Student: The site's only aromatic residue is a phenylalanine on a strand of the target, a STAS domain-containing protein from Maribacter.

Target: MKINIIVLLIKNKPNKIMATEIKEINGMFQIVGSITSANCHAIKSHLESTLVTGKDLLLSIEKVISIDASGAFILEALYKKAGLENLVISIFGLENDDIQEVMSTTKTRYILSNDRV

Starting minibinder: LADLLYAIKDDFARRARRAIKEGRLDEIIGIHRDYERDMKKALRDNGVSQAMIDDVERQFDSNEREASKVLDEFEPGEELTLRVILQIDPNS

The two are predicted to dock like this:
């Protein structure tokens, strides 16, 4: 039996200009900024290192302000890779309006999860 | 057991989000400590190993340290979002 307890408090600065950043806090990754063709391969490589160790991946894109089709496909690739290796990936961002149009258009929105209430 | 643990998580999430919405940020750590207490009690009452309970305690301690850091750094004009996840894998 394995029990993961994640409680993450995220502060937002509405007027802050932010470079793209990947944070890891208590077993959860958080991407802040943009996921684009310019950086999506670096993001994928970084997150894949966790999957290679045989550990589940918890990822938040709630603070992503922009995504393009390349970014969406990279996230989908991670999701499918975890499934092939019998690992769990949870990607949180269903309430992030900034990514919904792209994820819907690319048919990748299905990979997004919500909190269990 | 899982249903009980999820109910405990849901109660924490509800209380913590309400405190954030109402600006009672000084209550968040106490509410999180209630979550830890209730989780550890439920695990003990249902015969979960001490090793698992110790691991859960380490996770709660890490969560509290990170939350305290965010709350200490919180400034006017910023907003808070709370993410609460409980994952139970019986086959891991």
């Amino acid at each position: 039996m394995k029990i993961n307890i994640i409680v993450l408090l995220i502060k937002n600065k509405p007027n802050k200009i932010m470079a793209t950043e990947i944070k890891e806090i208590n077993g959860m990754f958080q991407i802040v900024g943009s996921i684009t063709s310019a950086n999506c391969h670096a993001i994928k490589s970084h997150l894949e290192s966790t999957l290679v160790t045989g550990k589940d991946l918890l990822l938040s894109i709630e603070k992503v302000i922009s995504i393009d089709a390349s970014g969406a496909f990279i996230l989908e690739a991670l999701y499918k890779k975890a499934g092939l290796e019998n690992l769990v990936i949870s990607i949180f961002g269903l309430e992030n309006d900034d990514i919904q149009e792209v994820m819907s258009t690319t048919k990748t929105r299905y990979i997004l999860s919500n909190d269990r209430v | 057991l899982a249903d009980l643990l999820y109910a405990i998580k849901d109660d924490f999430a509800r209380r913590a989000r309400r405190a954030i919405k109402e600006g009672r940020l000084d209550e968040i750590i106490g509410i999180h400590r209630d979550y830890e207490r209730d989780m550890k009690k439920a695990l003990r009452d249902n015969g979960v190993s001490q090793a698992m309970i110790d691991d859960v305690e380490r996770q709660f301690d890490s969560n509290e340290r990170e939350a305290s850091k965010v709350l200490d750094e919180f400034e006017p004009g910023e907003e808070l979002t709370l993410r609460v996840i409980l994952q139970i894998d019986p086959n891991s």

How do they meet?

Tutor: A binder strand pairs with the target's N-terminal strand, and binder helices cover its side chains. All structures and binding changes here are computed, not measured.

Student: What do V48F, D55Y and V70Y do to the binder?

Tutor: This variant comes out behind in the prediction. Loop residue V48 originally meets target M1, while in helix 3, D55 grazes target I3 and V70 rests against L9 and K11. With the aromatics, no reliable pose emerges, so the cause is unclear.

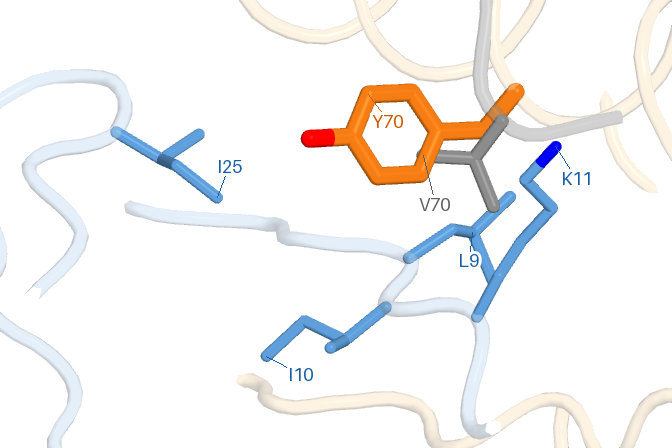
V70Y near target L9, I10, K11 and I25, with old side chains gray, new ones orange and target residues blue. These views use one predicted model apiece and draw its polar contacts as dashes; the text counts only contacts that most of the models share.

Student: And Y6E, D10M and R83K?

Tutor: The prediction stays about level, so the start remains the running best. Helix 1 positions 6 and 10 release target R116 and V117. On the strand, K83 keeps its backbone pairing but loses arginine's salt bridges to target E62 and D115. The contacts don't explain why this costs so little.

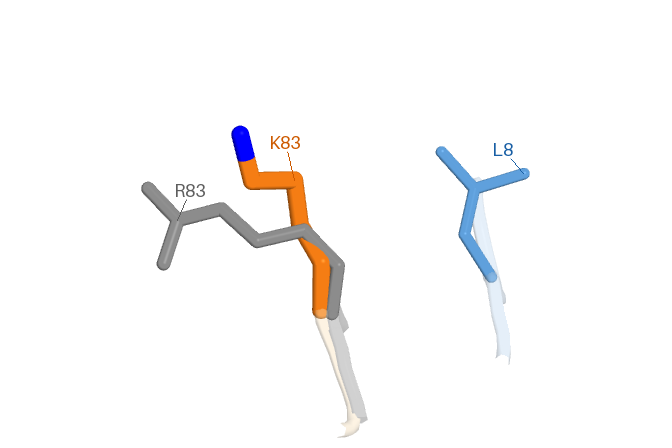
R83K beside target L8, with the old binder superimposed on the new pose.

Student: What about L5M, F12W and S62E?

Tutor: They come out behind, without a dependable pose. Before substitution, helix 1's L5 brushes target I3 and F12 contacts V7, while S62 in helix 3 hydrogen-bonds to target N26. Tryptophan might crowd V7, but nothing isolates it.

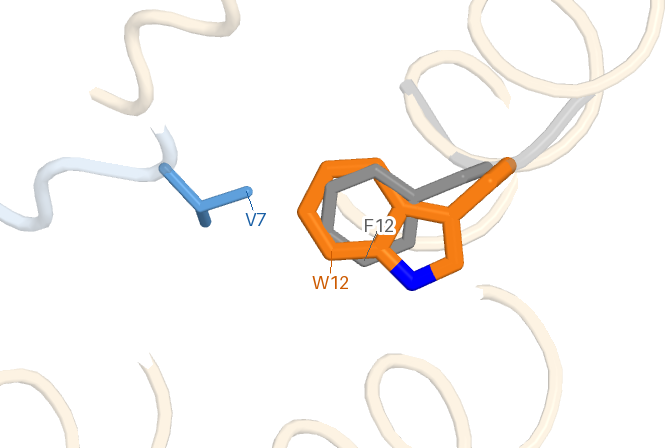
F12W near target V7, overlaid on the earlier pose.

Student: V70F, T81R and Q87V?

Tutor: These come out far ahead in the prediction and become the running best. F70 adds target I10 to the L9 and K11 contacts. On the strand, R81 trades a hydrogen bond to target N12 for one to E95's backbone, and lies against I10. V87 gives up glutamine's side-chain hydrogen bonds but touches target L58 and V117. Fuller hydrophobic packing plausibly helps, though the credit is shared.

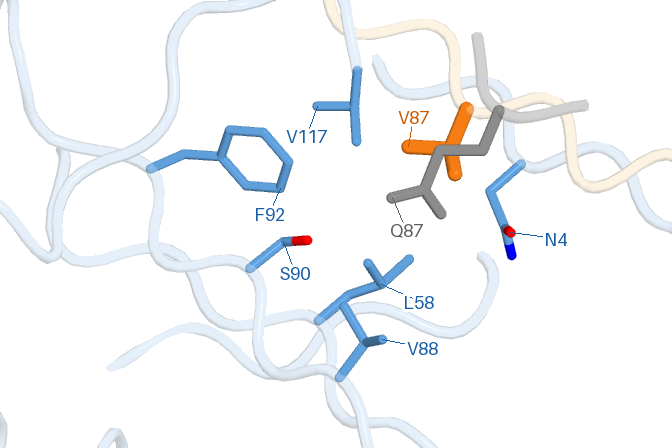
Q87V among target N4, L58, S90, F92 and V117.

Student: How do K9L, R81W and P90K fare?

Tutor: They fall far behind, with no trustworthy pose. Leucine cannot keep the salt bridge from helix 1's K9 to target D115, and tryptophan lacks R81's flexible reach toward E95. Loop residue P90 only skims target M1 beforehand.

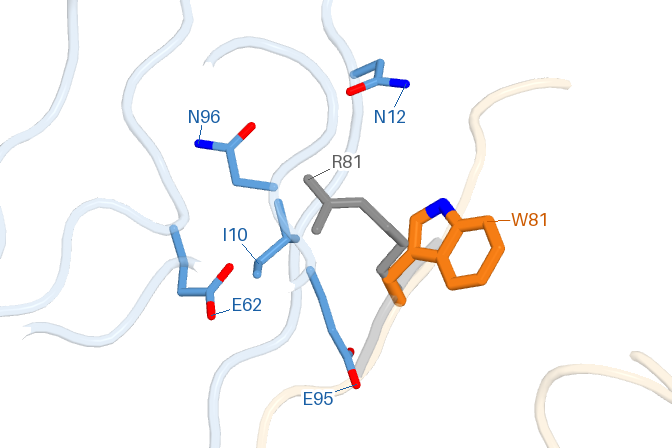
R81W near target I10, E62 and E95, overlaid on the earlier pose.

Student: Suppose we take E57Q, A67L and V87Q.

Tutor: The prediction puts that far behind. In helix 3, position 57 stays off the target, while L67 gains packing against target V7 and L9. Q87 regains its hydrogen bond to target N4, but binder R83 loses its salt bridge to E95. Added contacts evidently don't guarantee improvement.

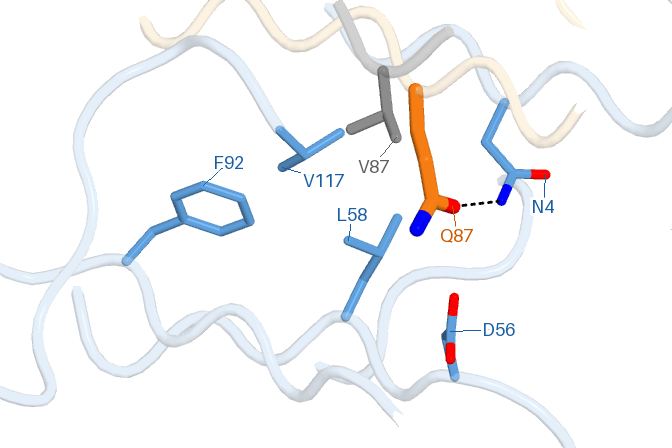
V87Q with target N4, L58, F92 and V117.

Student: And R81N with V87T?

Tutor: That pair comes out far behind. N81 bonds to target N12 instead of E95's backbone and stops packing against I10. T87 hydrogen-bonds to target N4 but leaves L58 and V117. Backbone pairing survives, which suggests that side-chain packing matters here.

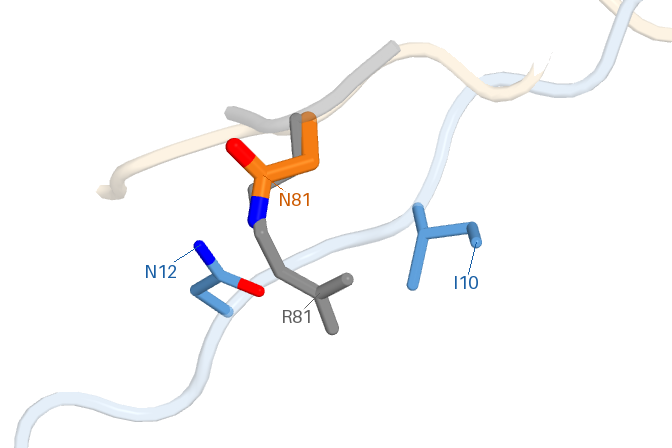
R81N beside target I10 and N12, with the old binder superimposed on the new pose.

Student: What happens with F70T, E79T and R83I?

Tutor: The variant lands far behind in the prediction. T70 no longer reaches target I10, and I83 cannot form arginine's salt bridges with E62 and E95, although loop residue T79 gains hydrogen bonds to target N12. The earlier level result with K83 cautions against blaming the bridges alone.

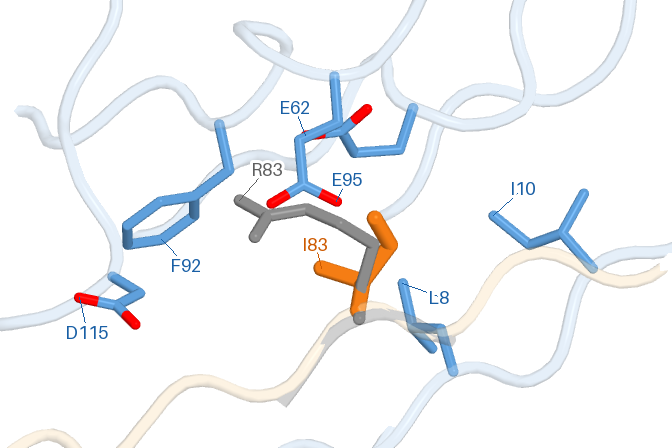
R83I among target L8, I10, E62 and E95.

Student: A67S, F74L and S92N?

Tutor: They come out ahead and are carried forward. S67 only grazes target V7 and L9, loop residue L74 keeps phenylalanine's contact with K11, and terminal N92 still pairs with M1. Binder N63 gains contact with target I6 and a hydrogen bond to V7's backbone, so the benefit may be indirect.

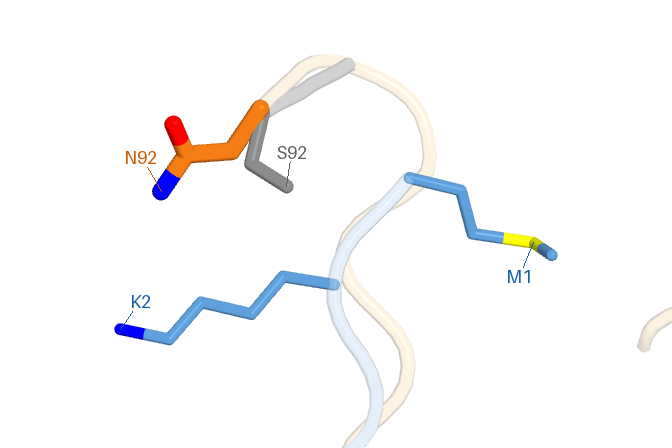
S92N beside target M1 and K2.

Student: What of D10N and L43F?

Tutor: The prediction places them ahead, making a new running best. In helix 2, F43 keeps leucine's contact with target I3, offering a broader hydrophobic face. N10 loses aspartate's salt bridge to target R116, but binder D3 takes it up, and K9 no longer sits near that like charge. Either substitution could be responsible.

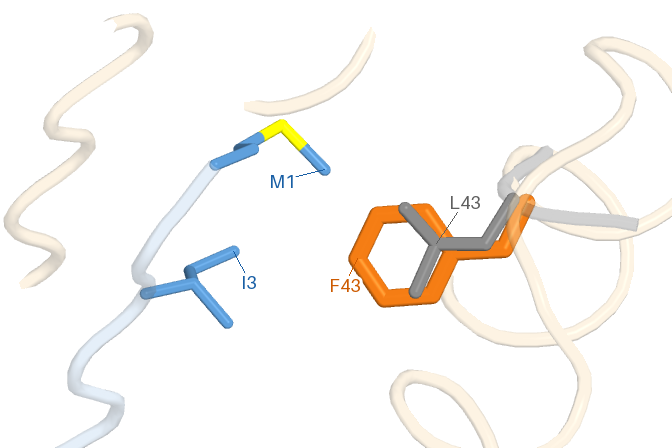
L43F near target M1 and I3.

Student: And F70V, L71F and L86R?

Tutor: They come out far behind, and the pose is uncertain. In the running best, F70 and its helix neighbour L71 cover target L9, while strand residue L86 rests against I3. Shrinking the ring or putting a charge against isoleucine could disturb that hydrophobic cover.

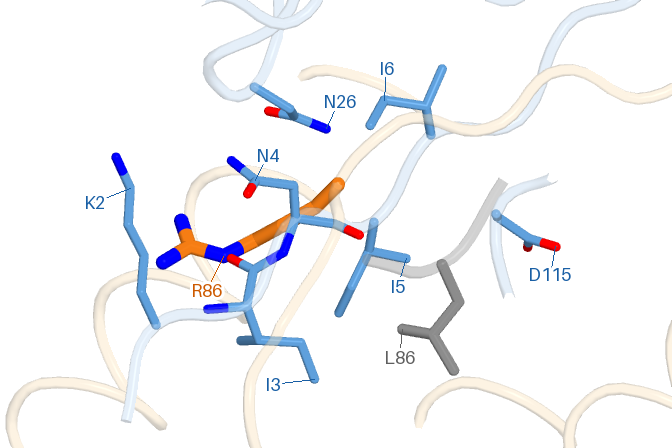
L86R near target I3, I5 and D115, overlaid on the earlier pose.

Student: How about M39L, E79L and L80P?

Tutor: This set trails far behind in the prediction. Position 39 in helix 2 still only brushes target I3 and I5. L79 keeps a hydrogen bond to target N12, and P80 still touches L9, but binder E78 loses its salt bridge to K11. Proline's rigid backbone may distort the start of the strand.

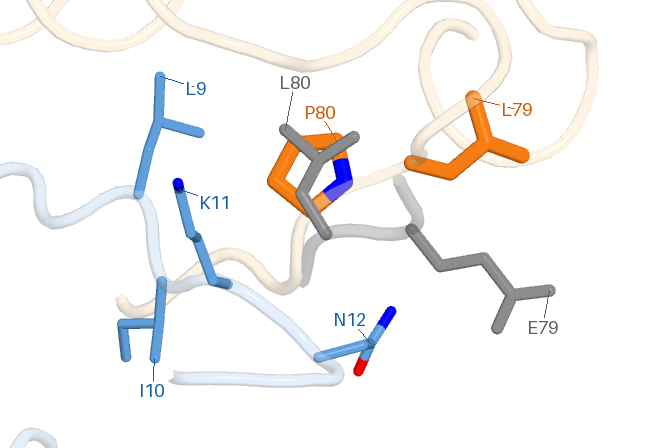
L80P and E79L along target L9, I10, K11 and N12.

Student: Y6N, Y35I and E78I?

Tutor: Far behind is where they come out, with no credible pose. They remove Y6's contacts with target D115 and R116, the helix 2 ring of Y35 against I5, and the loop charge that pairs with K11. Their separate costs are unknown.

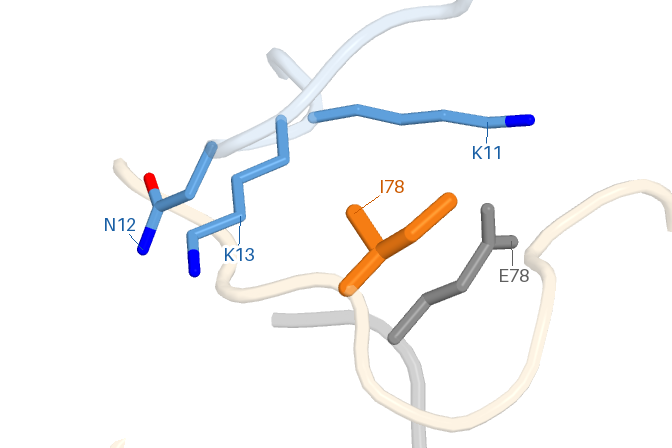
E78I near target K11, N12 and K13, overlaid on the earlier pose.

Student: What do Q59E, I85V and P90E give?

Tutor: A variant far behind in the prediction. Q59 in helix 3 hydrogen-bonds to the backbone of target I3 and I5; glutamate, lacking the amide donor, loses those bonds. On the strand, the shorter V85 leaves target M28 and F92 for other neighbours. Position 90 remains marginal.

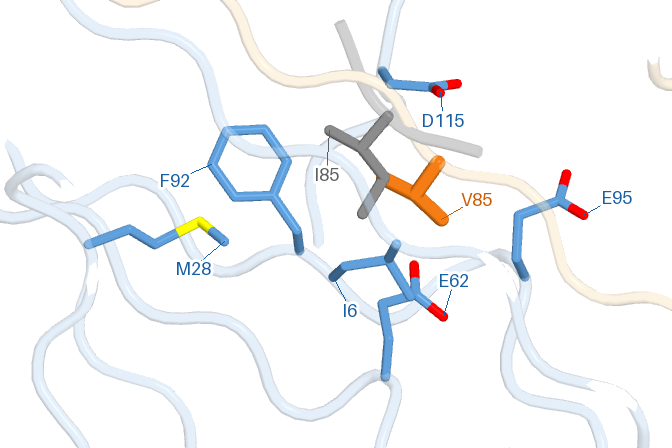
I85V among target I6, M28, E62, F92, E95 and D115.

Student: And H32Y, F43Y and Q59H?

Tutor: These come out far behind, with no reliable placement. H32 in helix 2 starts with only slight contact to target V7. Y43 brings a hydroxyl toward hydrophobic I3, and histidine may be unable to reproduce Q59's backbone bonds.

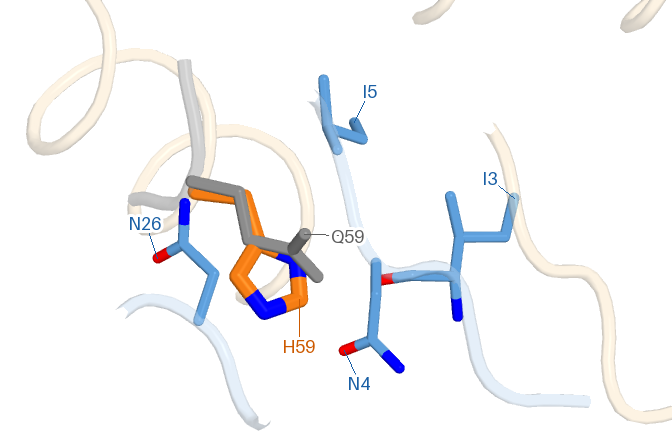
Q59H near target I3, N4, I5 and N26.

Student: What about I85G with V87L?

Tutor: The prediction leaves them far behind. Both positions keep their backbone pairing, but glycine has no side chain for target M28 and F92. L87 reaches those residues while leaving L58. Apparently that does not compensate, and glycine may also loosen the strand.

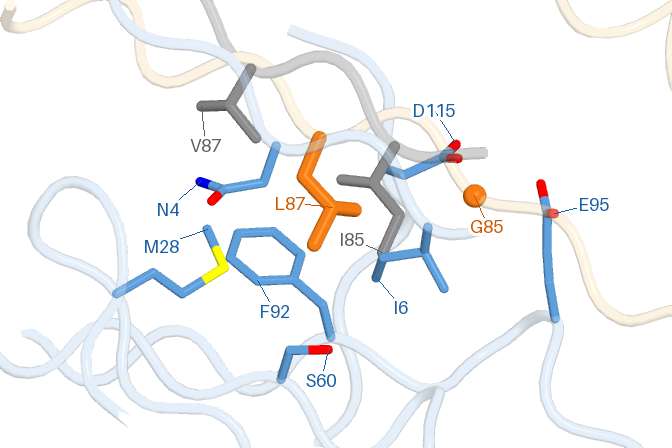
V87L and I85G near target N4, I6, M28 and F92.

Student: N63Y, S67Y and I88D?

Tutor: They come out far behind, without a convincing pose. N63's amide bonds to target N26 and the backbone of I5 and V7, a network tyrosine is unlikely to match. Y67 adds bulk nearby, and D88 puts a charge where the strand's isoleucine meets target M1 and I3.

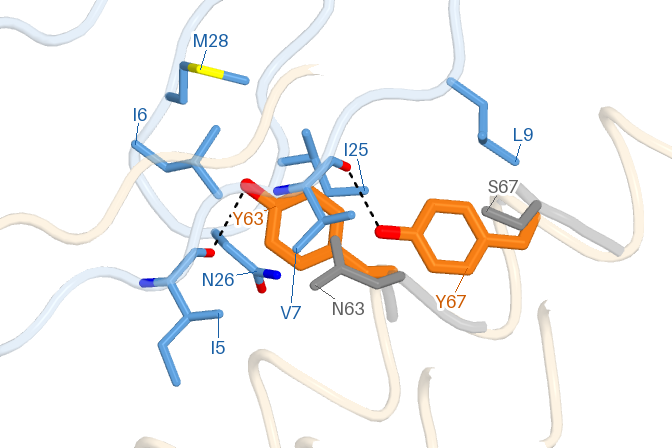
N63Y and S67Y near target I5, V7, L9 and N26.

Student: Which design is best overall?

Tutor: The one carrying D10N, L43F, A67S, V70F, F74L, T81R, Q87V and S92N. It comes out far ahead of the start in predicted binding, with a confidently modelled interface.

Final design: LADLLYAIKNDFARRARRAIKEGRLDEIIGIHRDYERDMKKAFRDNGVSQAMIDDVERQFDSNERESSKFLDELEPGEELRLRVILVIDPNN

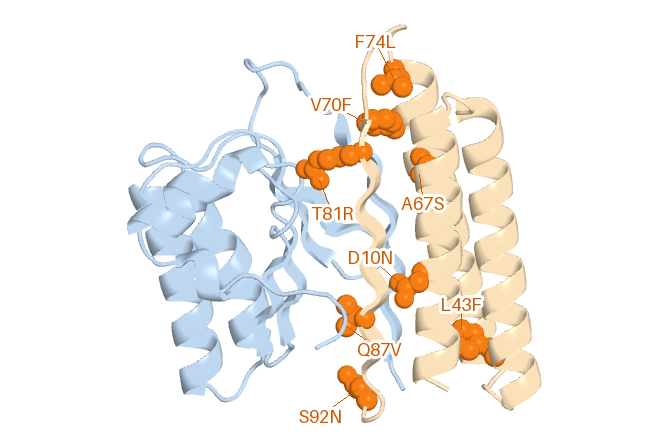
The final complex, target pale blue and binder pale orange, with side chains changed from the start as orange spheres.

Student: So what does this target want?

Tutor: The predictions favor a binder strand paired along target residues 1 to 12, with hydrophobic cover: F43, L86 and I88 on target I3, Y35 on I5, and F70 and L71 on L9. Binder I85 and V87 suit the patch formed by target M28, L58 and F92.

They also favor amides at binder 59 and 63 for the target's backbone, arginines at 81 and 83 toward target E62 and E95, and E78 opposite K11. Since substitutions come in groups, these preferences are inferences. The changes to avoid appear to be proline or glycine in the strand, charges against target I3, polar residues at binder 87, and rings in place of those amides.